User: The target is the death on curing protein from Stappia: MAEPFWLTVADIDLIVRKVGINYPGHFIEAYPQKRNDLEAAVHRPWHKCMYGGEQDLTVLAADYIYAIGKAHAFSDGNKRVAFLAAKAFLELNYLRLTEPEEGFFAQPIKDLMANEIDTARLAALLAANVAWIDDDEH

The starting antibody Fv is: VH: QVELVQSGAEVKKPGESLKISCKGSGYTFTDFDIGWVRQAPGKGLEWMGEIQPGDGSTEYSPSFQGQVTISADKSISTAYLQWSSLKASDTAMYYCARTGPNGSIFDYWGQGTLVTVSS VL: DIALTQPASVSGSPGQSITISCTGTSSDVLSNDALSWYQQHPGKAPKLMIYSVSERKSGVSNRFSGSKSGNTASLTISGLQAEDEADYYCSSYDFSRKIAVFGGGTKLTVL

Folding the sequences together gives this model.
């Protein structure tokens, strides 16, 4: 199996900027003292793949959500940034995530941050809502 | 099988130069970084620095900056640790260890090279 | 000045659980999840046990677990066995400064 394509911290910075543009009413301010936490969070799924042997893209995507949400690097929108990062990771790896209804993942992600579900449970929800992106669809 | 094989033990006198090696196999050498870790007799582990063999860039611990040179020859999958003038206090075990380029988390270690510096 | 403080030694009896602590000298030393634990038997190279605070390396027994609370990380070994007798090191990475640091190490004795 080929190694996944990975997000960078620059990708997260771009997502944050787009959230500010695409979701009016959200003011997102990065905490400078949290930059190290964000860096570690962005690289955590790579570590899970390489050191833990995880190859399931939806499990790795759920780890992006967990790590970025827990890093709490922004004044607002941490869960939304985490979700969009996971969506971007899946798309980078030719999987399109589609919510069955607007806001479908909001409660599961909140439950994950509260440790009421684990990443395996969130990964199963992601897996039920992804489809491969065909190369000739673009 | 990922493996890091280090050069053999060295017995040196103060003031002498030394270059020890760490050869990686079982993986794409340029996809990972190589770190060097010192352990003085009976003491703990000390991170000395690391190199990205792909572009040759290095990072050094402030404690070792200017004291050693870390280098690599990616054509033979080998990293090096080098002293221009050894001191008795350089007596230690030196490990190389592999880490991903995104943080220093060392998943595979060499067997160690014992360097003894005495008159 | 970045440092990680560990107790010099800890002991336990077979079957017990023990915990080894790792405390940063300032609040930003352990602020992120790039924290790992290593086991070193005498005369051997260190071995990665735990990465990302709480994740086990492939092949590591589930008797080993990691956690972090505030500026203190913990390695817990349950069902203690004789072969667990070793030195244990935590390590942290600072992405901004590109510096790694090891704790001073903890000698675990199994009585």
């Amino acid at each position: 199996m080929a190694e996944p394509f990975w997000l960078t911290v620059a990708d997260i910075d771009l997502i944050v900027r787009k959230v500010g543009i695409n979701y009016p009413g959200h003011f997102i301010e990065a905490y400078p003292q949290k930059r190290n936490d964000l860096e570690a969070a962005v690289h955590r799924p790579w570590h899970k793949c390489m050191y833990g042997g995880e190859q399931d893209l939806t499990v790795l995507a759920a780890d992006y959500i967990y790590a970025i949400g827990k890093a709490h690097a922004f004044s607002d929108g941490n869960k939304r940034v985490a979700f969009l990062a996971a969506k971007a990771f899946l798309e980078l790896n030719y999987l399109r995530l589609t919510e069955p209804e607007e806001g479908f993942f909001a409660q599961p992600i909140k439950d994950l941050m509260a440790n009421e579900i684990d990443t395996a449970r969130l990964a199963a929800l992601l897996a039920a809502n992804v489809a491969w992106i065909d190369d000739d669809e673009h | 099988q990922v493996e890091l094989v280090q050069s053999g033990a060295e017995v040196k006198k103060p003031g002498e130069s030394l270059k020890i090696s760490c050869k990686g196999s079982g993986y794409t050498f340029t996809d990972f970084d190589i770190g060097w870790v010192r352990q003085a007799p009976g003491k703990g582990l000390e991170w000395m620095g690391e190199i990205q063999p792909g572009d040759g860039s290095t990072e050094y611990s402030p404690s070792f900056q200017g004291q050693v040179t870390i280098s690599a020859d990616k054509s033979i999958s080998t990293a090096y640790l080098q002293w221009s003038s050894l001191k008795a206090s350089d007596t230690a075990m030196y490990y190389c260890a592999r880490t991903g380029p995104n943080g220093s988390i060392f998943d595979y270690w060499g067997q160690g090279t014992l360097v003894t510096v005495s008159s | 000045d970045i440092a990680l403080t560990q107790p010099a030694s800890v002991s336990g009896s077979p079957g017990q659980s023990i915990t080894i602590s790792c405390t940063g000298t300032s609040s930003d030393v352990l602020s992120n999840d790039a924290l790992s634990w290593y086991q070193q038997h005498p005369g051997k190279a260190p071995k990665l046990m735990i990465y990302s605070v709480s994740e086990r390396k492939s092949g590591v027994s589930n008797r080993f677990s990691g956690s972090k609370s505030g500026n203190t990380a913990s390695l817990t070994i349950s069902g203690l066995q004789a072969e667990d007798e070793a030195d244990y090191y935590c390590s942290s990475y600072d992405f901004s400064r590109k510096i790694a640091v090891f704790g001073g190490g903890t000698k675990l004795t199994v009585l």

Where do they meet?

Expert: The site is a mostly helical stretch of the target, running from N36 and the acidic D37 and E39, past H43, R44, W46, H47 and K48, to Y51 and G52. Heavy CDR3 lies against its aromatic residues, while the light chain reaches both ends. Numbering is sequential along each chain. Every structure and outcome here is a computed prediction, and none is a laboratory measurement.

User: What does light Y51F do?

Expert: It gives a predicted gain and becomes the working design. This framework tyrosine rests against target H47, K48, Y51 and G52 and hydrogen-bonds to the G52 backbone. Phenylalanine keeps those neighbours without the bond, suggesting that the ring is what matters. Light D33 also picks up a salt bridge to target K70.

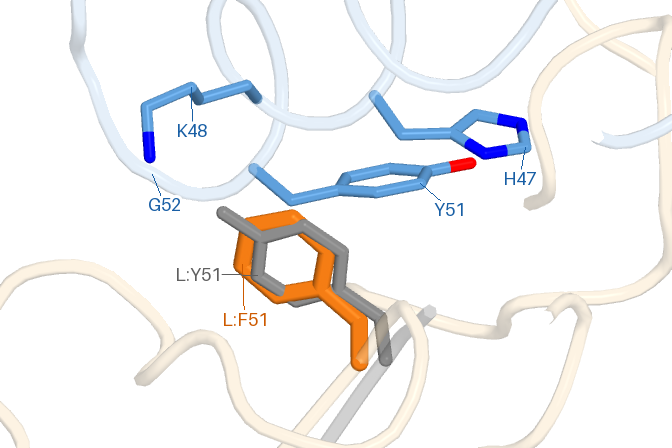
Light Y51F, with the old side chain gray, the new one orange, and target H47, K48, Y51 and G52 blue. In every panel, a dashed line is a polar contact in that particular model; the text goes by what most predictions agree on, which may be fewer bonds.

User: What about heavy G100L with light N32K and F95L?

Expert: Predicted affinity rises, and all three swaps carry forward. Heavy L100 keeps glycine's backbone hydrogen bond to target Y51 and adds a hydrophobic side chain against W46, M50 and Y51. Light K32, in CDR1, gives up target A40 but forms a salt bridge with D37. Light L95, in CDR3, still touches target N36 and E39, losing A40 and a backbone bond to N36.

Elsewhere, heavy T99 gains a hydrogen bond to target Y51, while heavy F32, heavy N102 and light D33 lose their links to target W46, H47 and K70, respectively. The added packing and charge pairing plausibly help, but no single swap can take the credit.

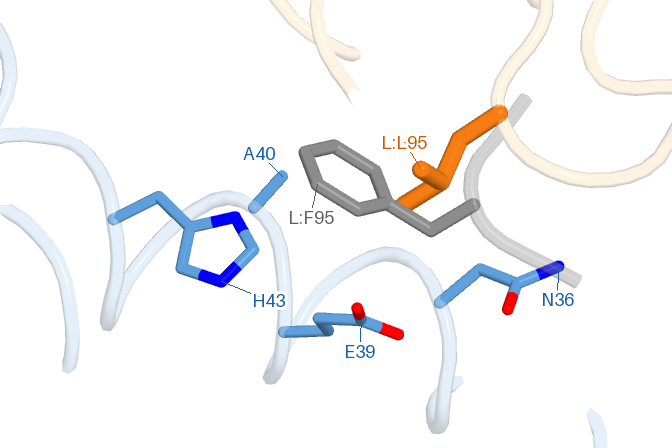
Light F95L beside target N36, E39, A40 and H43.

User: How does heavy N102Y fare?

Expert: This mutant is a predicted gain and becomes the working design. The CDR3 asparagine only grazes target E39 and H43. Tyrosine lies against E39, A40, H43 and H47, hydrogen-bonds to the A40 backbone, and bonds to H47 through its own backbone. The larger side chain probably fills space along the helix. Light S96 also gains a hydrogen bond to target N36.

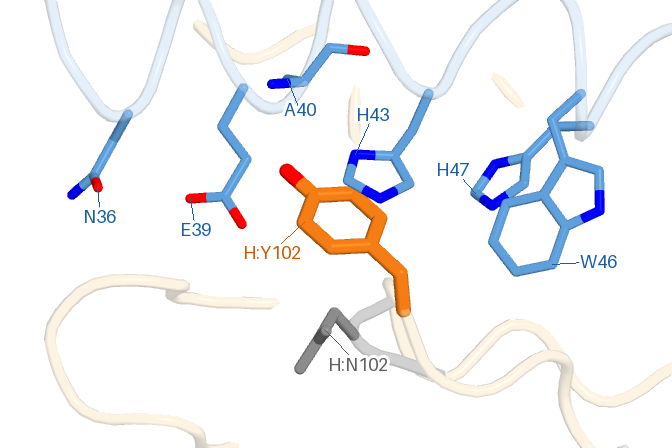
Heavy N102Y with target N36, E39, A40, H43, W46 and H47.

User: And heavy I105L with light S31G and S96P?

Expert: Predicted affinity falls sharply, so the working design stays. Beforehand, heavy I105 in CDR3 touches target H47 and Y51, light S96 bonds to target N36, and light S31 has no consistent partner. The mutant cannot be placed reliably, so no new contacts explain the loss. Glycine loosens a backbone and proline restricts it, so altered light-chain loops are one possibility.

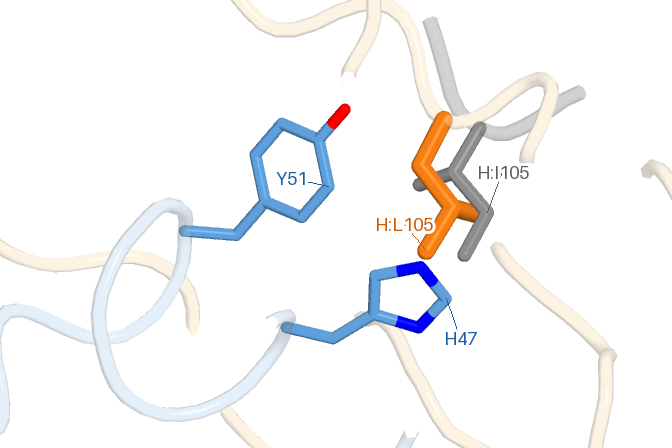
Heavy I105L near target H47 and Y51.

User: What happens with light K57W?

Expert: It brings a large predicted loss and is dropped. The CDR2 lysine lies against target Y51, whereas the tryptophan mutant has no dependable bound arrangement. A bulky, rigid ring may not fit where a flexible chain does.

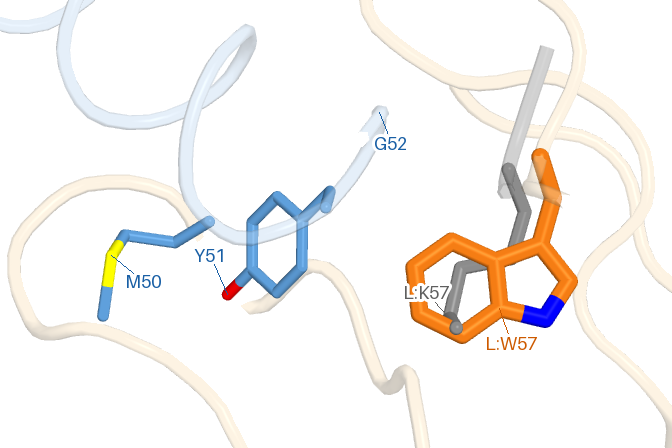
Light K57W beside target M50, Y51 and G52.

User: What about light A34F and L95F together?

Expert: Predicted affinity rises, and both join the working design. In light CDR1, A34 has no stable contact, while F34 reaches target H47. Light 95 returns to its starting phenylalanine, keeping target N36 but leaving E39. Heavy Y102 and I105 stop packing against target H47, and light S96 loses its bond to target N36. The new ring against H47 may be useful, though the two swaps are not separated.

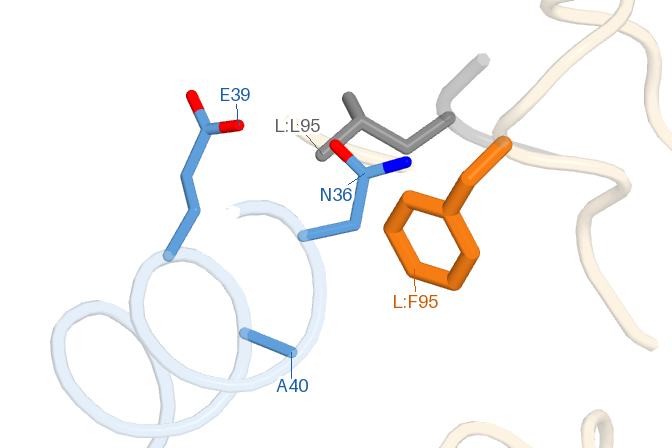
Light L95F with target N36, E39 and A40.

User: How about heavy L100M with light E55Q and F95N?

Expert: The predicted loss is large, and none is kept. Heavy M100 retains leucine's contacts and adds target H47, and light N95 adds hydrogen bonds to target N36 and E39. In light CDR2, however, E55's salt bridges to target R44 and K48 give way to Q55's hydrogen bond and packing with K48 alone. Light K32 also stops packing against target N36 and D37. Losing the charge pairs is a plausible cause, but it is not isolated.

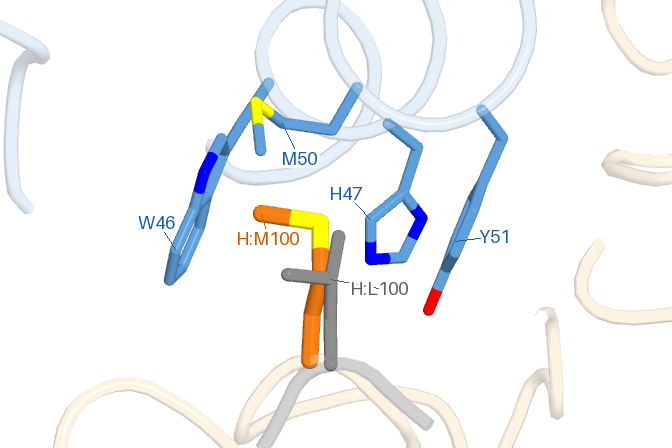
Heavy L100M among target W46, H47, M50 and Y51.

User: What does light F95R do alone?

Expert: Predicted affinity falls, so phenylalanine stays. Arginine trades packing against target N36 for a salt bridge with E39, and light K32 again loses its packing against target N36 and D37. The new charge pair apparently does not repay the lost fit.

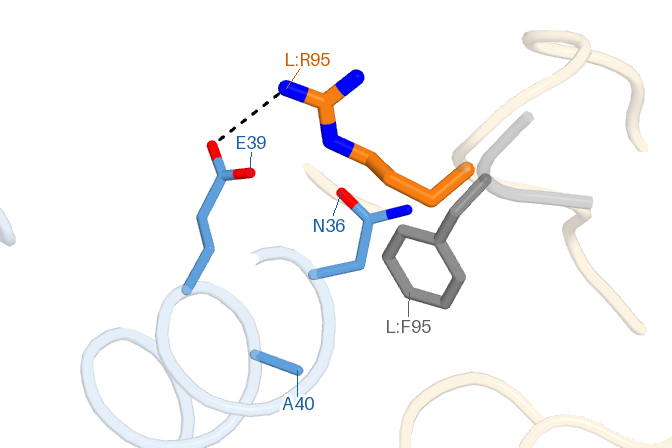
Light F95R near target N36, E39 and A40.

User: And heavy L100F?

Expert: That is a predicted loss, and leucine remains. Phenylalanine meets the same target W46, M50 and Y51 and keeps the backbone bond. Heavy I105 even gains contact with target H47, and light L48 with target Y51. The contacts do not explain the result, though a flat ring may suit this patch less well.

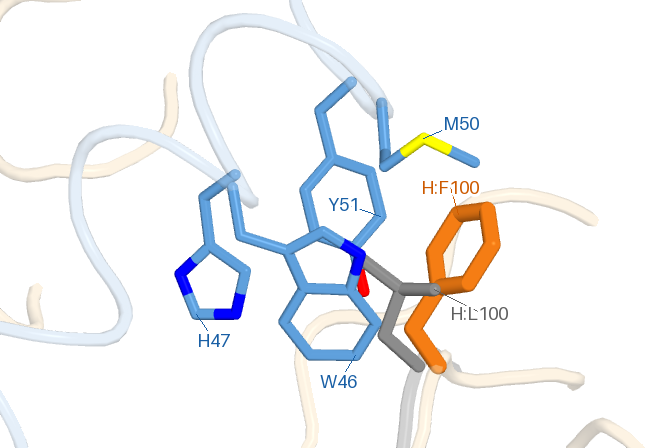
Heavy L100F against target W46, H47, M50 and Y51.

User: What comes of heavy Y102Q?

Expert: Predicted affinity falls, leaving the working design unchanged. Glutamine hydrogen-bonds to target E39 but gives up tyrosine's packing along E39, A40 and H43 and its bond to the A40 backbone. Light E55 loses its salt bridge to target R44. New contacts from heavy I105 to target H47 and light F95 to target E39 seem too little to compensate.

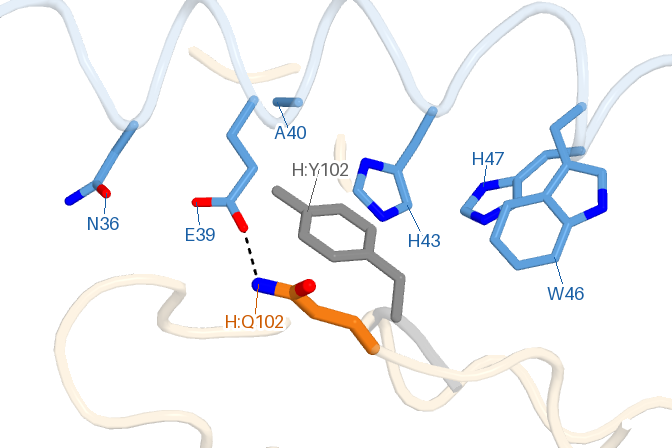
Heavy Y102Q with target N36, E39, A40, H43, W46 and H47.

User: What about combining heavy L100F, Y102F and D107G?

Expert: Together they give a large predicted loss and are set aside. Heavy F100 adds target H47 but loses its backbone bond to Y51. Heavy F102, lacking the hydroxyl, keeps target E39 and H43 but lets go of A40. Heavy G107 replaces aspartate's packing against target Y51 with a backbone bond.

Heavy T99, light E55 and light S58 also lose contacts with target Y51, R44 and G52, respectively, although heavy I105 gains target H47 and light L48 gains target Y51. Since L100F alone costs less, the other swaps probably add to the damage.

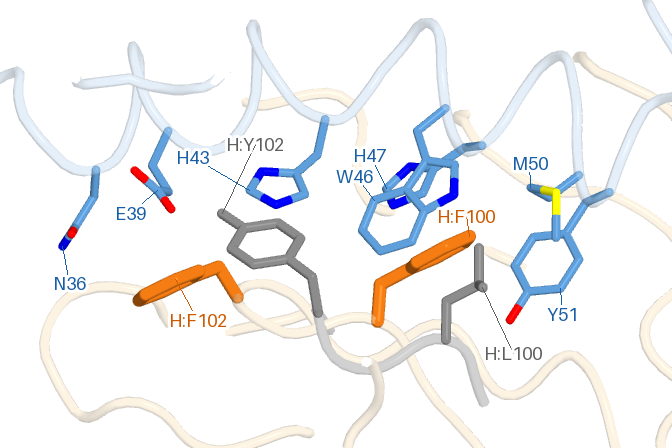
Heavy L100F and Y102F with target N36, E39, H43, W46, H47, M50 and Y51.

User: How does heavy I105W fare?

Expert: Predicted affinity falls steeply, and isoleucine stays. It sits against target Y51 and bonds to it through the backbone, while the mutant yields no trustworthy complex. Tryptophan may simply be too large here.

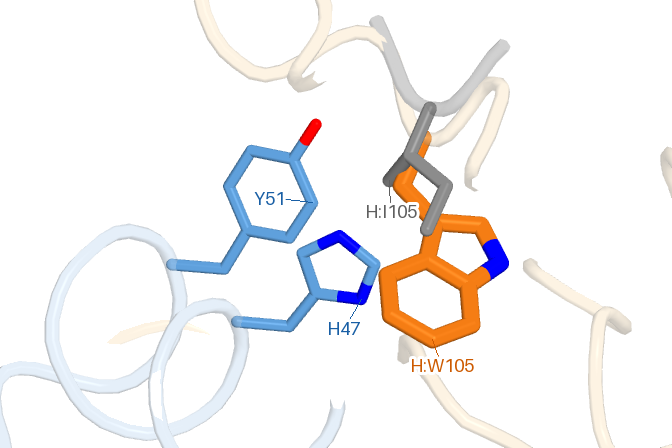
Heavy I105W beside target H47 and Y51.

User: And heavy I105L by itself?

Expert: Predicted affinity is essentially unchanged, so the working design keeps isoleucine. Leucine preserves the packing and backbone bond with target Y51 and adds H47, while heavy T99 loses its bond to target Y51. A similar-sized side chain seems tolerated. That casts suspicion on light S31G or S96P in the earlier triple mutant, although the working design has changed since.

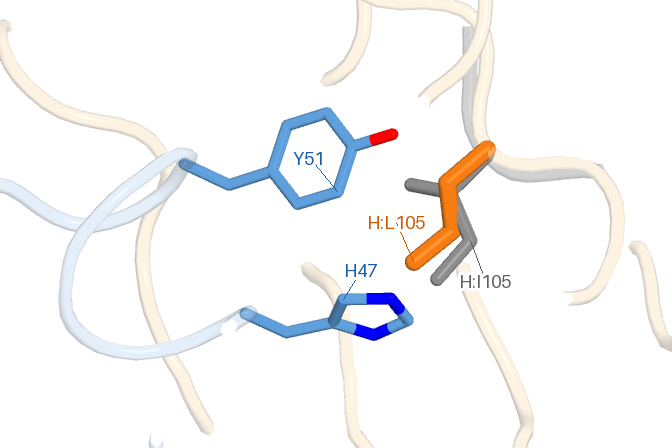
Heavy I105L with target H47 and Y51.

User: What do light F51N and S58F do?

Expert: They cause a large predicted loss, and neither is kept. Light F51 covers target H47, K48, Y51 and G52, while light S58 touches target G52 and pairs backbone to backbone with Y51. The mutant's placement is too uncertain to read. Removing the broad ring, crowding the close backbone approach, or both could be responsible.

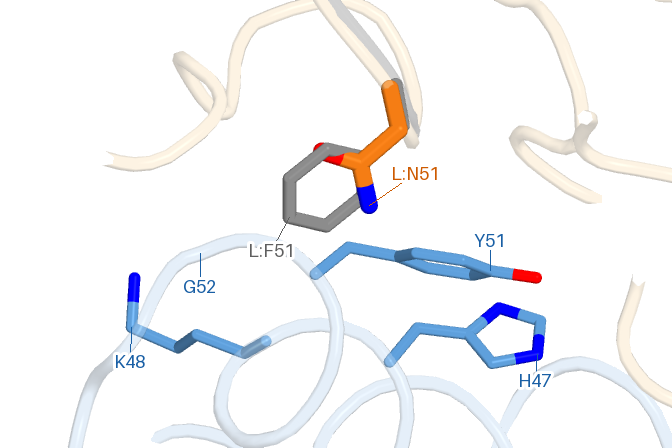
Light F51N laid onto the working design's pose, with target H47, K48, Y51 and G52.

User: Which design is best overall?

Expert: It carries heavy G100L and N102Y with light N32K, A34F and Y51F, and light 95 is back to phenylalanine. It shows a large predicted gain over the start, with a confidently modelled interface.

Its sequence is: VH: QVELVQSGAEVKKPGESLKISCKGSGYTFTDFDIGWVRQAPGKGLEWMGEIQPGDGSTEYSPSFQGQVTISADKSISTAYLQWSSLKASDTAMYYCARTLPYGSIFDYWGQGTLVTVSS VL: DIALTQPASVSGSPGQSITISCTGTSSDVLSKDFLSWYQQHPGKAPKLMIFSVSERKSGVSNRFSGSKSGNTASLTISGLQAEDEADYYCSSYDFSRKIAVFGGGTKLTVL

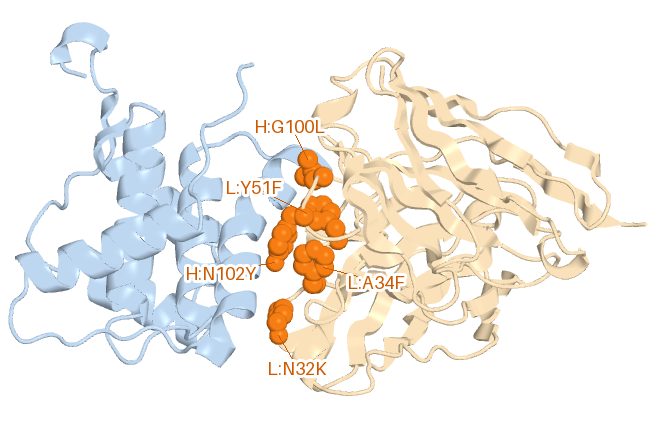
The whole final complex, with the target pale blue, the binder pale orange, and side chains that differ from the start as orange spheres.

User: What does this target want from a binder?

Expert: The predictions favor surrounding target Y51 with packing and hydrogen bonds from heavy CDR3 and the light CDR2 region. They prefer leucine at heavy 100 against target W46, M50 and Y51, isoleucine or leucine at heavy 105, and tyrosine at heavy 102 along target E39, A40 and H43. The best combination also has phenylalanines at light 34 and 51 against target H47, and at light 95 against target N36. Charges complement that packing, with light K32 facing target D37, light D33 facing target R44, and light E55 facing target R44 and K48.

They disfavor bulky rings at heavy 100, heavy 105 and light 57, and trading the rings at heavy 102 or light 95 for polar contacts with target E39. Neutralizing light E55, stripping heavy D107 to glycine, shrinking light F51 and enlarging light S58 also look risky, though that evidence comes only from combined swaps.